Designing a minibinder against a DUF4128 protein

The starting design is an 81-residue minibinder that rests two helices, the loop between them and its N-terminal loop against a DUF4128 domain-containing protein from Enterobacterales. All structures and binding effects here are inferred by computation, not observed.

Target sequence: MIPDITTALEAMLGLWADSEGVPVAWDNIQFDPPGDGLYLISHDMPAQPYSIDMAGGCRVYPGVYQVTVVAPAGGGKSQARALARLVAGLFPENQEIPGDGFTAWVTSPPAIFSGIPDGVSYSIPVSINYRADISA

Starting design: SFLSKNSPRRVRPFVRIFVRILARNYNDNGSYAGAFAQFSDDSLYDILDRFRDYADDHGLDDLDDDLDEFEYILDAMEAAA

Folding the sequences together gives this model.
Amino acid sequence: MIPDITTALEAMLGLWADSEGVPVAWDNIQFDPPGDGLYLISHDMPAQPYSIDMAGGCRVYPGVYQVTVVAPAGGGKSQARALARLVAGLFPENQEIPGDGFTAWVTSPPAIFSGIPDGVSYSIPVSINYRADISA
Amino acid sequence: SFLSKNSPRRVRPFVRIFVRILARNYNDNGSYAGAFAQFSDDSLYDILDRFRDYADDHGLDDLDDDLDEFEYILDAMEAAA
């Protein structure tokens, strides 16, 4: 009934990241950041679902998937931006995302935001707007 | 980690839809596009191997045709490069 879009998004990111050797901090799972390397933070932000069919045949489940690229302070800014571009390219506008009995898709071009320095790290947020339309 | 953390109930339909999307991309473009262009060739073969290992470990023989199609597309793209 309710689509598990988070698992679908994380499956796409994780399949890519595992094969490319990029560590990912998943929500609610212990993660030991690499001391000298880049990593990603996965964070899904589902928005309020709504209906588009007065007959009750279709529901929309929208949201924002944020993947943050983290690099150690004092280096890796160009590598962090390159990695952010690869992540954004994994979720281009109109990209279909396979799910458990449904397909979601990216509804806008991904946004790569300005890097945020924190005395120990440098972070680049990548925001991905998505939705799934589910027949009821 | 998706494969290690999820049961066949979730993994089977994901793999099937993943391959369907890849195949449509190949049939429409004759090349990798969208998300699949971000994967290196080595990464896509690694993913195929992990899908096959998962299917073998869980007795998901119904994925054999899908995974054969996945491999065919990868081989075709490598030969064209």

The binder's first helix lays Phe14, Ile17, Phe18 and Ile21 against target Pro98, while its second covers target Leu15 and makes polar contacts with Asp18, Ser19 and Glu20. The connecting loop lies across target Trp16, Leu86, Leu90 and Gln95. Each design below is compared with the baseline, the best design so far.

1. Q: Does binding survive lysine 5 to arginine plus alanine 35 to glycine intact? A: No, it is predicted to weaken. Binder Arg5 leans on target Trp26, where lysine only grazed Ile29. In the connecting loop, Gly35 keeps the backbone hydrogen bond to target Gln95 but has no side chain to rest on Leu90 and Gln95, which may explain the loss.

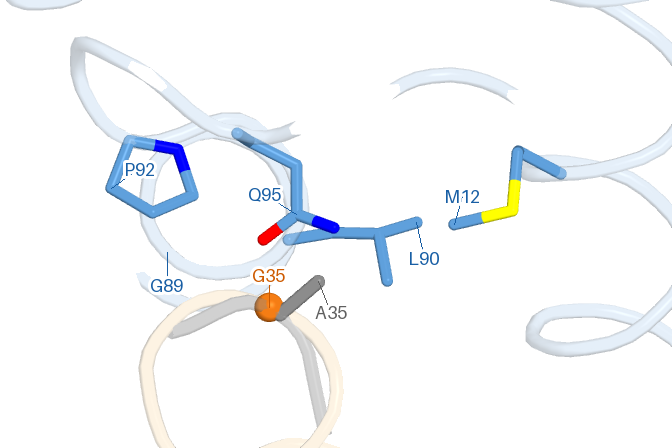
Alanine 35 to glycine, with the old side chain in gray, the new residue in orange and target residues, including Leu90 and Gln95, in blue. Dashes in these pictures mark polar contacts in a single prediction; the discussion ignores those that don't recur across predictions.

2. Q: Would the binder bind better or worse after phenylalanine 2 to tyrosine and isoleucine 21 to tyrosine? A: Worse, by prediction. Near the N terminus, Tyr2 adds hydrogen bonds to the target backbone at Thr7 and Ala11. On the first helix, Tyr21 hydrogen bonds to target Glu96 but leaves Pro98, and binder Arg24 loses its salt bridge to Glu96. The new polar contacts apparently do not repay these losses.

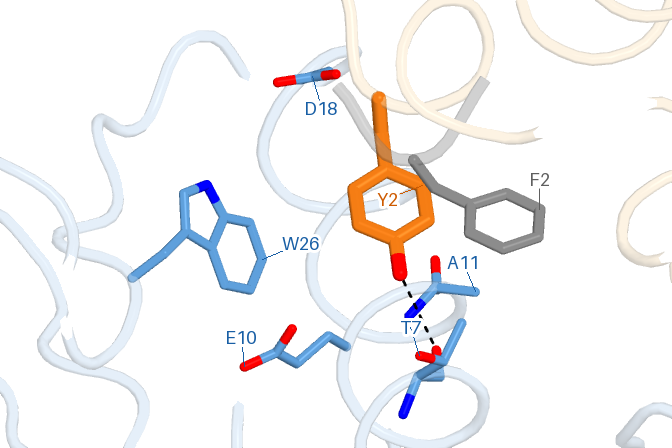
Phenylalanine 2 to tyrosine, beside target Thr7, Glu10, Ala11 and Asp18.

3. Q: Would ordering phenylalanine 2 to leucine give me a better binder than I have now? A: No, a worse one is expected. The smaller side chain keeps target Ala11 but trades Thr7 for Gly14, and binder Phe18 and Asp46 lose contacts with target Met12 and Ser19. A flat ring may cover this stretch of target helix better.

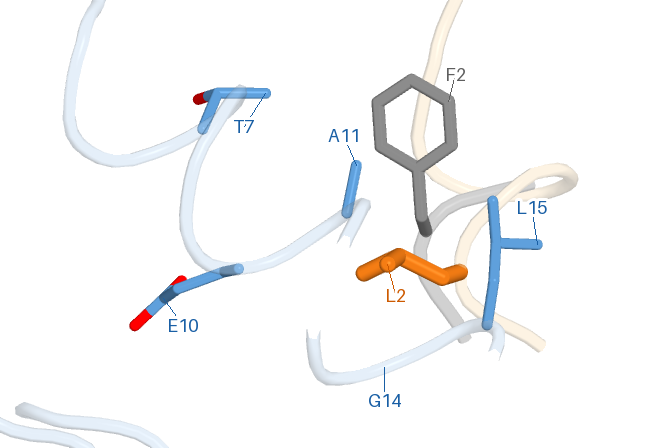
Phenylalanine 2 to leucine, beside target Thr7, Ala11 and Gly14.

4. Q: Does asparagine 6 to glutamate with isoleucine 17 to methionine raise, lower or preserve binding? A: It lowers predicted binding sharply. Binder position 6 still only brushes target Thr7, and Met17 meets target Pro98 as isoleucine did. Hydrogen bonding to target Ser19 passes from binder Asp46 and Arg50 to Ser43. These modest shifts do not explain so large a drop.

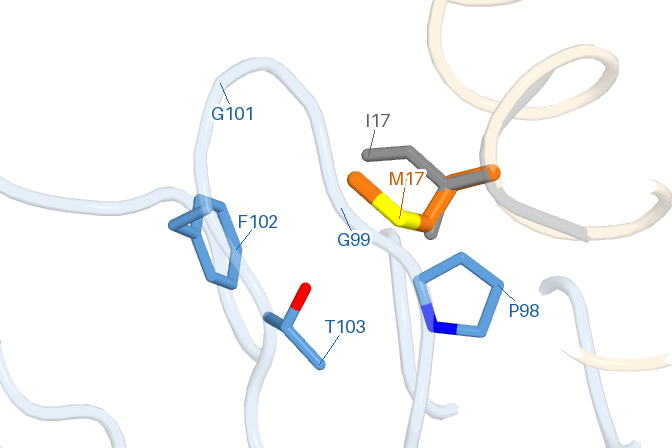
Isoleucine 17 to methionine, near target Pro98 and Gly99.

5. Q: Does binding withstand serine 1 to tyrosine and arginine 50 to valine? A: No, it is predicted to weaken greatly, and no reliable bound arrangement emerges. Binder Ser1 hardly reached the target, whereas Arg50, on the second helix, paired with target Asp18 and hydrogen bonded to Ser19 and the Leu15 backbone. Valine's side chain can do none of this, making it the likelier cause.

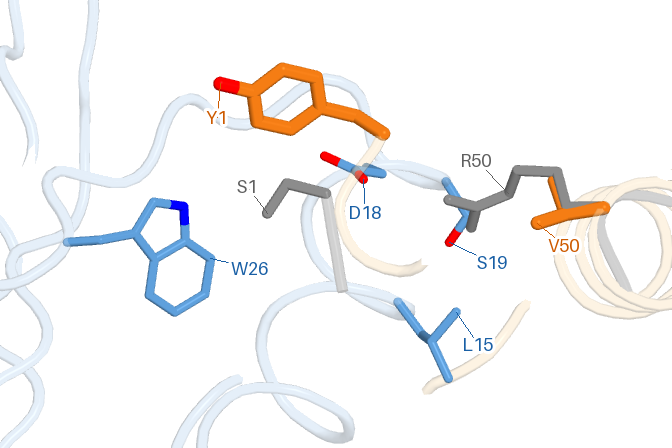
Arginine 50 to valine and serine 1 to tyrosine, with target Leu15, Asp18, Ser19 and Trp26.

6. Q: Is binding better or worse after alanine 35 to glutamine and aspartate 46 to leucine? A: Worse, as modelled. Binder Gln35 reaches target Met12 and hydrogen bonds to Gln95 and the Leu90 backbone. On the second helix, Leu46 touches target Ser19 without aspartate's hydrogen bond, while the first helix loses packing against target Asp100 and Glu96. Either replacement could be responsible.

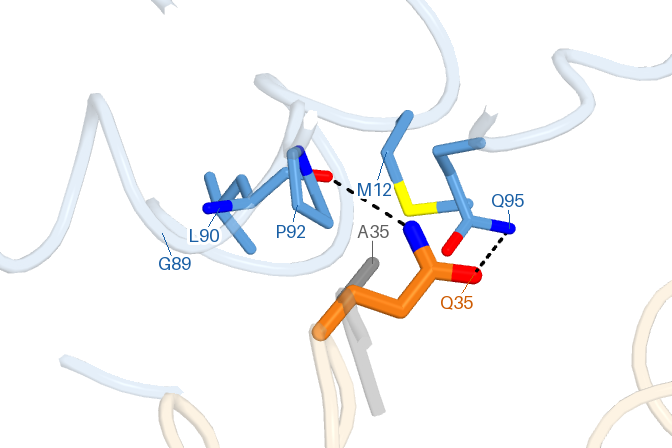
Alanine 35 to glutamine, among target Met12, Leu90 and Gln95.

7. Q: Would alanine 35 to methionine with glutamine 38 to tyrosine give me a better binder? A: No, the prediction is a worse one. Binder Met35 adds contact with target Met12, but its loop neighbour Tyr38 loses Leu90, and binder Arg50 gives up its hydrogen bonds to target Leu15 and Ser19. Enlarging both loop residues together may crowd the site.

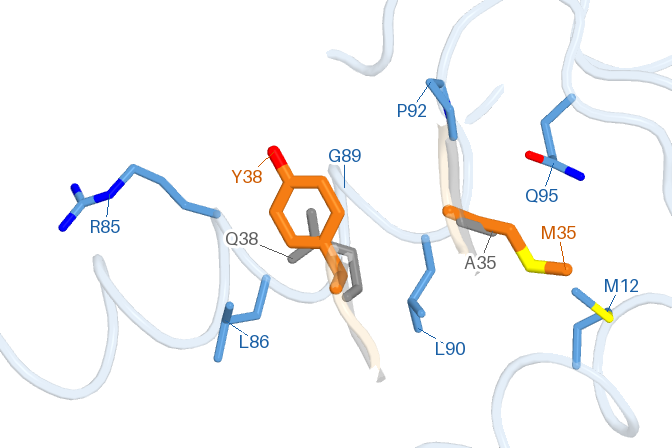
Glutamine 38 to tyrosine and alanine 35 to methionine, with target Met12, Leu86, Gly89 and Leu90.

8. Q: Does arginine 24 to glutamine with phenylalanine 39 to glutamate raise, lower or preserve binding? A: It lowers computed binding severely, leaving the binder's placement uncertain. In the baseline, binder Arg24 forms a salt bridge with target Glu96, and Phe39 sits against target Trp16 and Leu90. Removing a charge pair and putting an acid on a hydrophobic patch could both hurt.

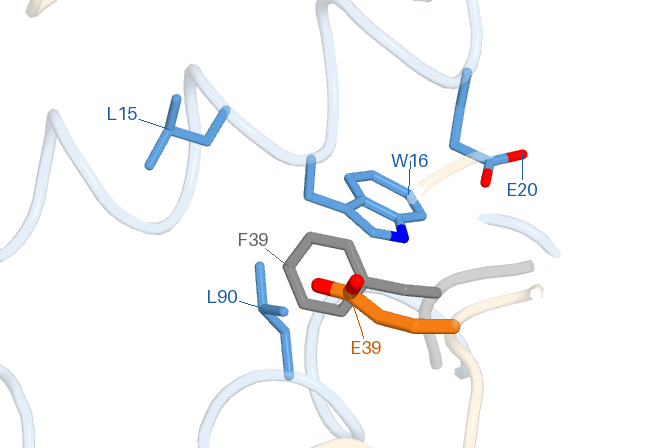
Phenylalanine 39 to glutamate, laid onto the baseline's pose near target Trp16, Glu20 and Leu90.

9. Q: Does binding survive glutamine 38 to valine and isoleucine 47 to valine intact? A: Yes, and it is predicted to improve greatly, so this becomes the baseline. Binder Val38 exchanges a backbone hydrogen bond to target Trp16 for packing against it, keeping Leu86 and Gly89 but not Leu90. On the second helix, Val47 still touches target Leu15. A compact nonpolar side chain plausibly suits the hydrophobic surroundings of position 38, though neither replacement is tested alone.

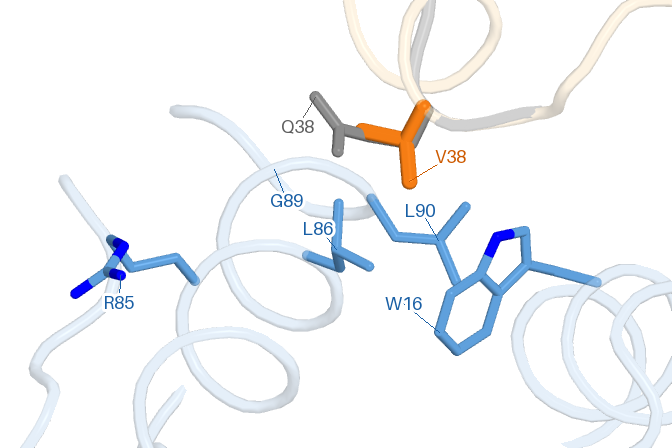
Glutamine 38 to valine, among target Trp16, Leu86, Gly89 and Leu90.

10. Q: Would the binder bind better or worse after lysine 5 to arginine and asparagine 27 to arginine? A: Worse, the prediction suggests. Binder Arg5 gains a salt bridge to target Glu10, while position 27 on the first helix still makes no lasting contact. Binder Arg50 loses its hydrogen bonds to target Leu15 and Ser19, which may outweigh the gain.

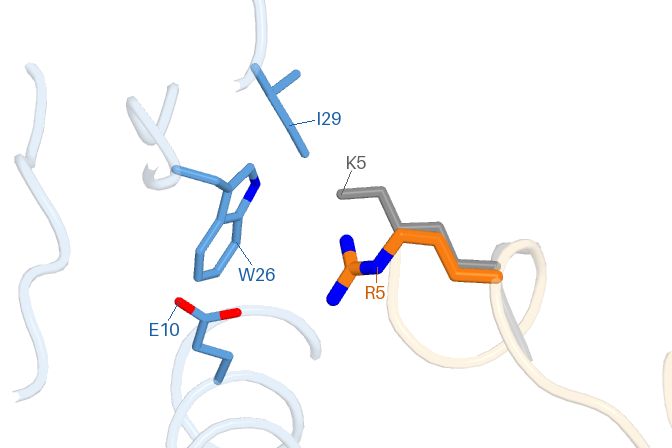
Lysine 5 to arginine, near target Glu10, Trp26 and Ile29.

11. Q: Would ordering valine 38 to serine and valine 47 to isoleucine get me a better binder? A: No, a much worse one is expected. Binder Ser38 hydrogen bonds to target Trp16, Leu86 and Leu90 but stops packing against Trp16, while the restored Ile47 touches target Leu15 and Ser19. Polar bonds may be a poor substitute for nonpolar contact here, although both valines go at once.

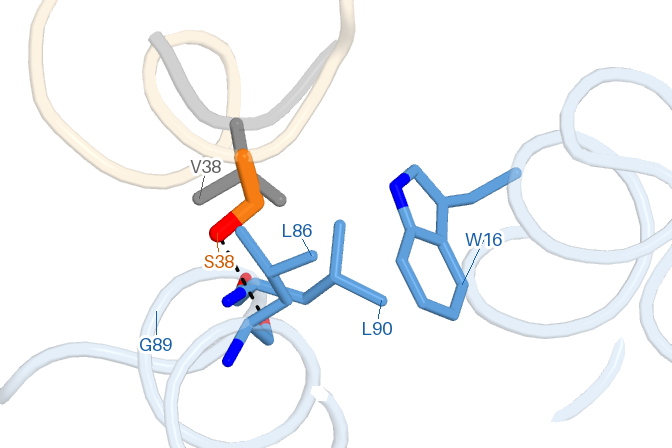
Valine 38 to serine, among target Trp16, Leu86 and Leu90.

12. Q: Does alanine 35 to phenylalanine raise, lower or preserve binding? A: It raises predicted binding and is carried into the baseline. The ring keeps alanine's contacts with target Leu90 and Gln95, including the backbone hydrogen bond, and extends to Met12. Covering more of this hydrophobic surface seems to outweigh the packing lost by binder Phe18, Phe39 and Val47.

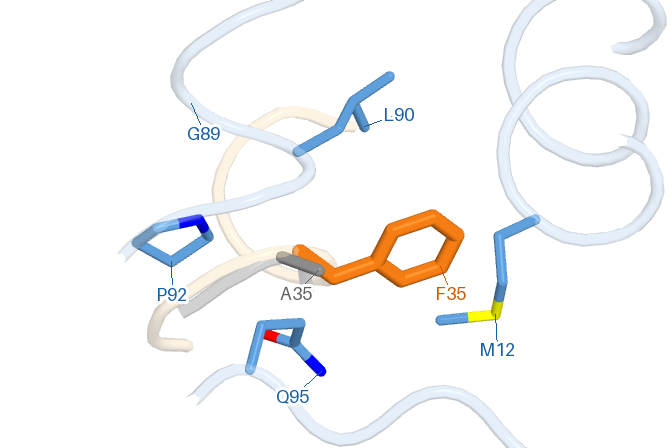
Alanine 35 to phenylalanine, among target Met12, Leu90 and Gln95.

13. Q: Does binding come through phenylalanine 2 to tryptophan intact? A: No, it is modelled as weaker. Binder Trp2 still lies on target Thr7 and Ala11 and adds a hydrogen bond to the Thr7 backbone. However, binder Asp46 and Arg50 lose their hydrogen bonds to the target, so the larger ring may subtly reseat the binder.

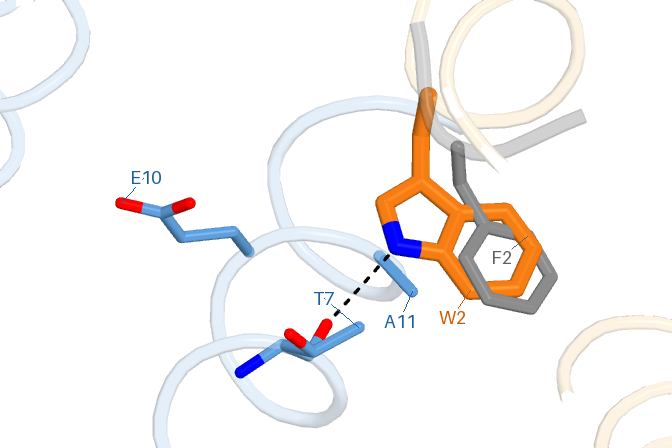
Phenylalanine 2 to tryptophan, beside target Thr7, Glu10 and Ala11.

14. Q: Is binding better or worse after isoleucine 21 to valine and serine 40 to tyrosine? A: Far worse, by prediction. The shorter Val21 keeps target Glu96 but no longer reaches Pro98. In the connecting loop, Tyr40 merely rests against target Glu20, where serine made hydrogen bonds. Both the lost packing and the lost partner for this acid could matter.

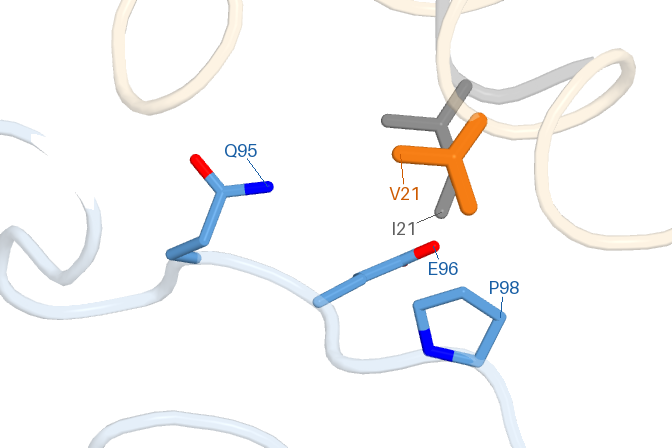
Isoleucine 21 to valine, near target Gln95, Glu96 and Pro98.

15. Q: Would phenylalanine 35 to glycine give me a better binder than the baseline? A: No, a worse one is predicted. The backbone hydrogen bond to target Gln95 remains, but this position's packing against Met12, Leu90 and Gln95 disappears. That suggests the side chain itself matters, and glycine may also loosen the loop.

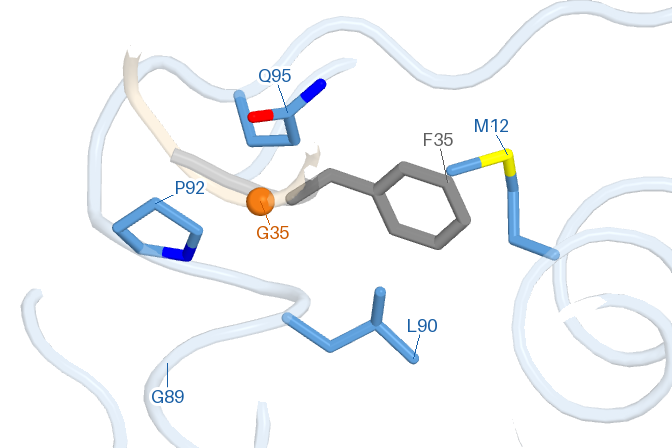
Phenylalanine 35 to glycine, among target Met12, Leu90 and Gln95.

16. Q: Does arginine 10 to asparagine with aspartate 46 to serine raise, lower or preserve binding? A: It lowers modelled binding steeply. On the first helix, Arg10 lay against target Thr7, whereas Asn10 only skims Asp100. Binder Ser46 loses aspartate's hold on target Ser19, and binder Arg50 lets go of that serine too. The shorter side chains probably fail to span the gap.

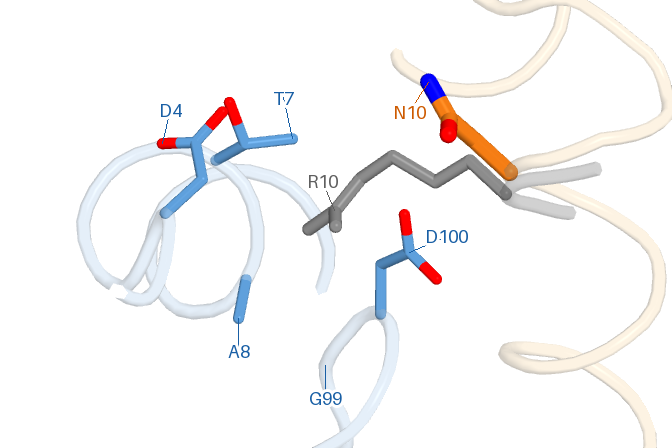
Arginine 10 to asparagine, near target Asp4, Thr7 and Asp100.

17. Q: Does binding survive phenylalanine 39 to proline and arginine 50 to glutamate? A: No, it is expected to be far weaker, and the binder cannot be placed with confidence. Proline removes the ring that covered target Leu15 and Trp16 and may distort the loop. Binder Glu50 would likely repel target Asp18, arginine's former partner.

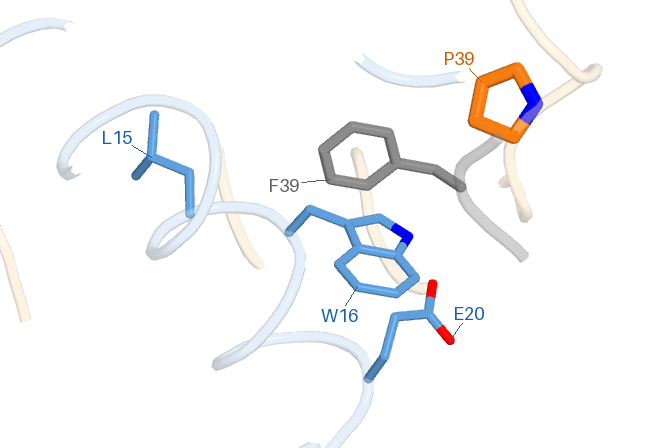
Phenylalanine 39 to proline, laid onto the baseline's pose near target Leu15, Trp16 and Glu20.

18. Q: Would the binder bind better or worse after phenylalanine 14 to isoleucine and isoleucine 17 to asparagine? A: Better, as computed, and both replacements are kept. On the first helix, Ile14 retains target Ala11 but gives up Met12, Leu15 and Pro98. Binder Asn17 stays against Pro98 and adds a hydrogen bond to the target's Gly99 backbone, while binder Phe2 shifts from target Thr7 onto Glu10, Gly14 and Leu15. The new bond or the repacking could account for the gain.

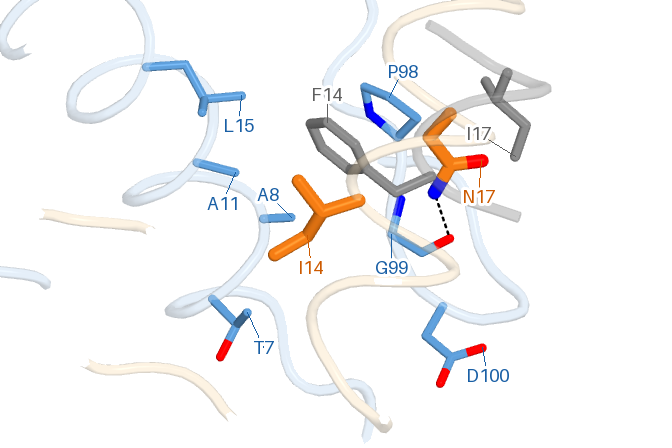
Phenylalanine 14 to isoleucine and isoleucine 17 to asparagine, with target Ala11, Leu15, Pro98 and Gly99.

The best design overall carries Ile14, Asn17, Phe35, Val38 and Val47. It is predicted to bind far better than the start, with a confidently modelled interface.

Final design: SFLSKNSPRRVRPIVRNFVRILARNYNDNGSYAGFFAVFSDDSLYDVLDRFRDYADDHGLDDLDDDLDEFEYILDAMEAAA

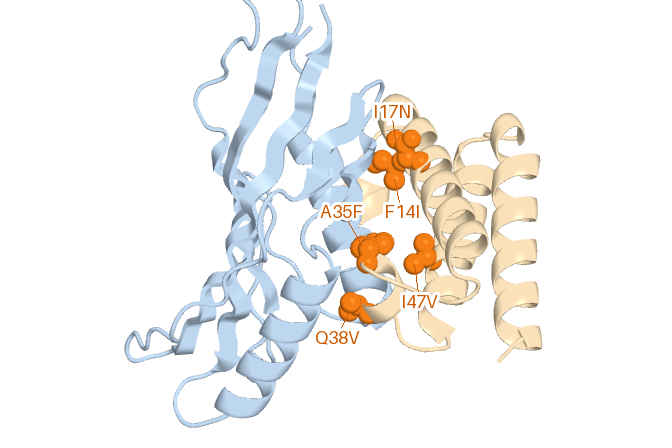
The whole final complex, with the target in pale blue, the binder in pale orange and side chains that differ from the start as orange spheres.

The predictions favor a connecting loop that covers the target's hydrophobic patch of Met12, Trp16, Leu86 and Leu90, with phenylalanine at binder positions 35 and 39 and a compact valine at 38. Only the gain from Phe35 is isolated, since Val38 arrives with Val47, and Ile14 with the backbone-bonding Asn17. Binder position 2 does best with phenylalanine, and position 21 with an isoleucine that reaches target Pro98.

Around that patch, the predictions favor keeping polar partners: binder Arg10 near target Asp4, Arg24 at Glu96, Ser40 at Glu20, Asp46 beside Ser19 and Arg50 beside Asp18, although this evidence comes from paired replacements. They argue against glycine at binder position 35, leucine or tryptophan at 2, and designs that give up Phe39 or Arg50. An added hydrogen bond or salt bridge is not enough by itself, especially when it comes at the cost of existing contacts.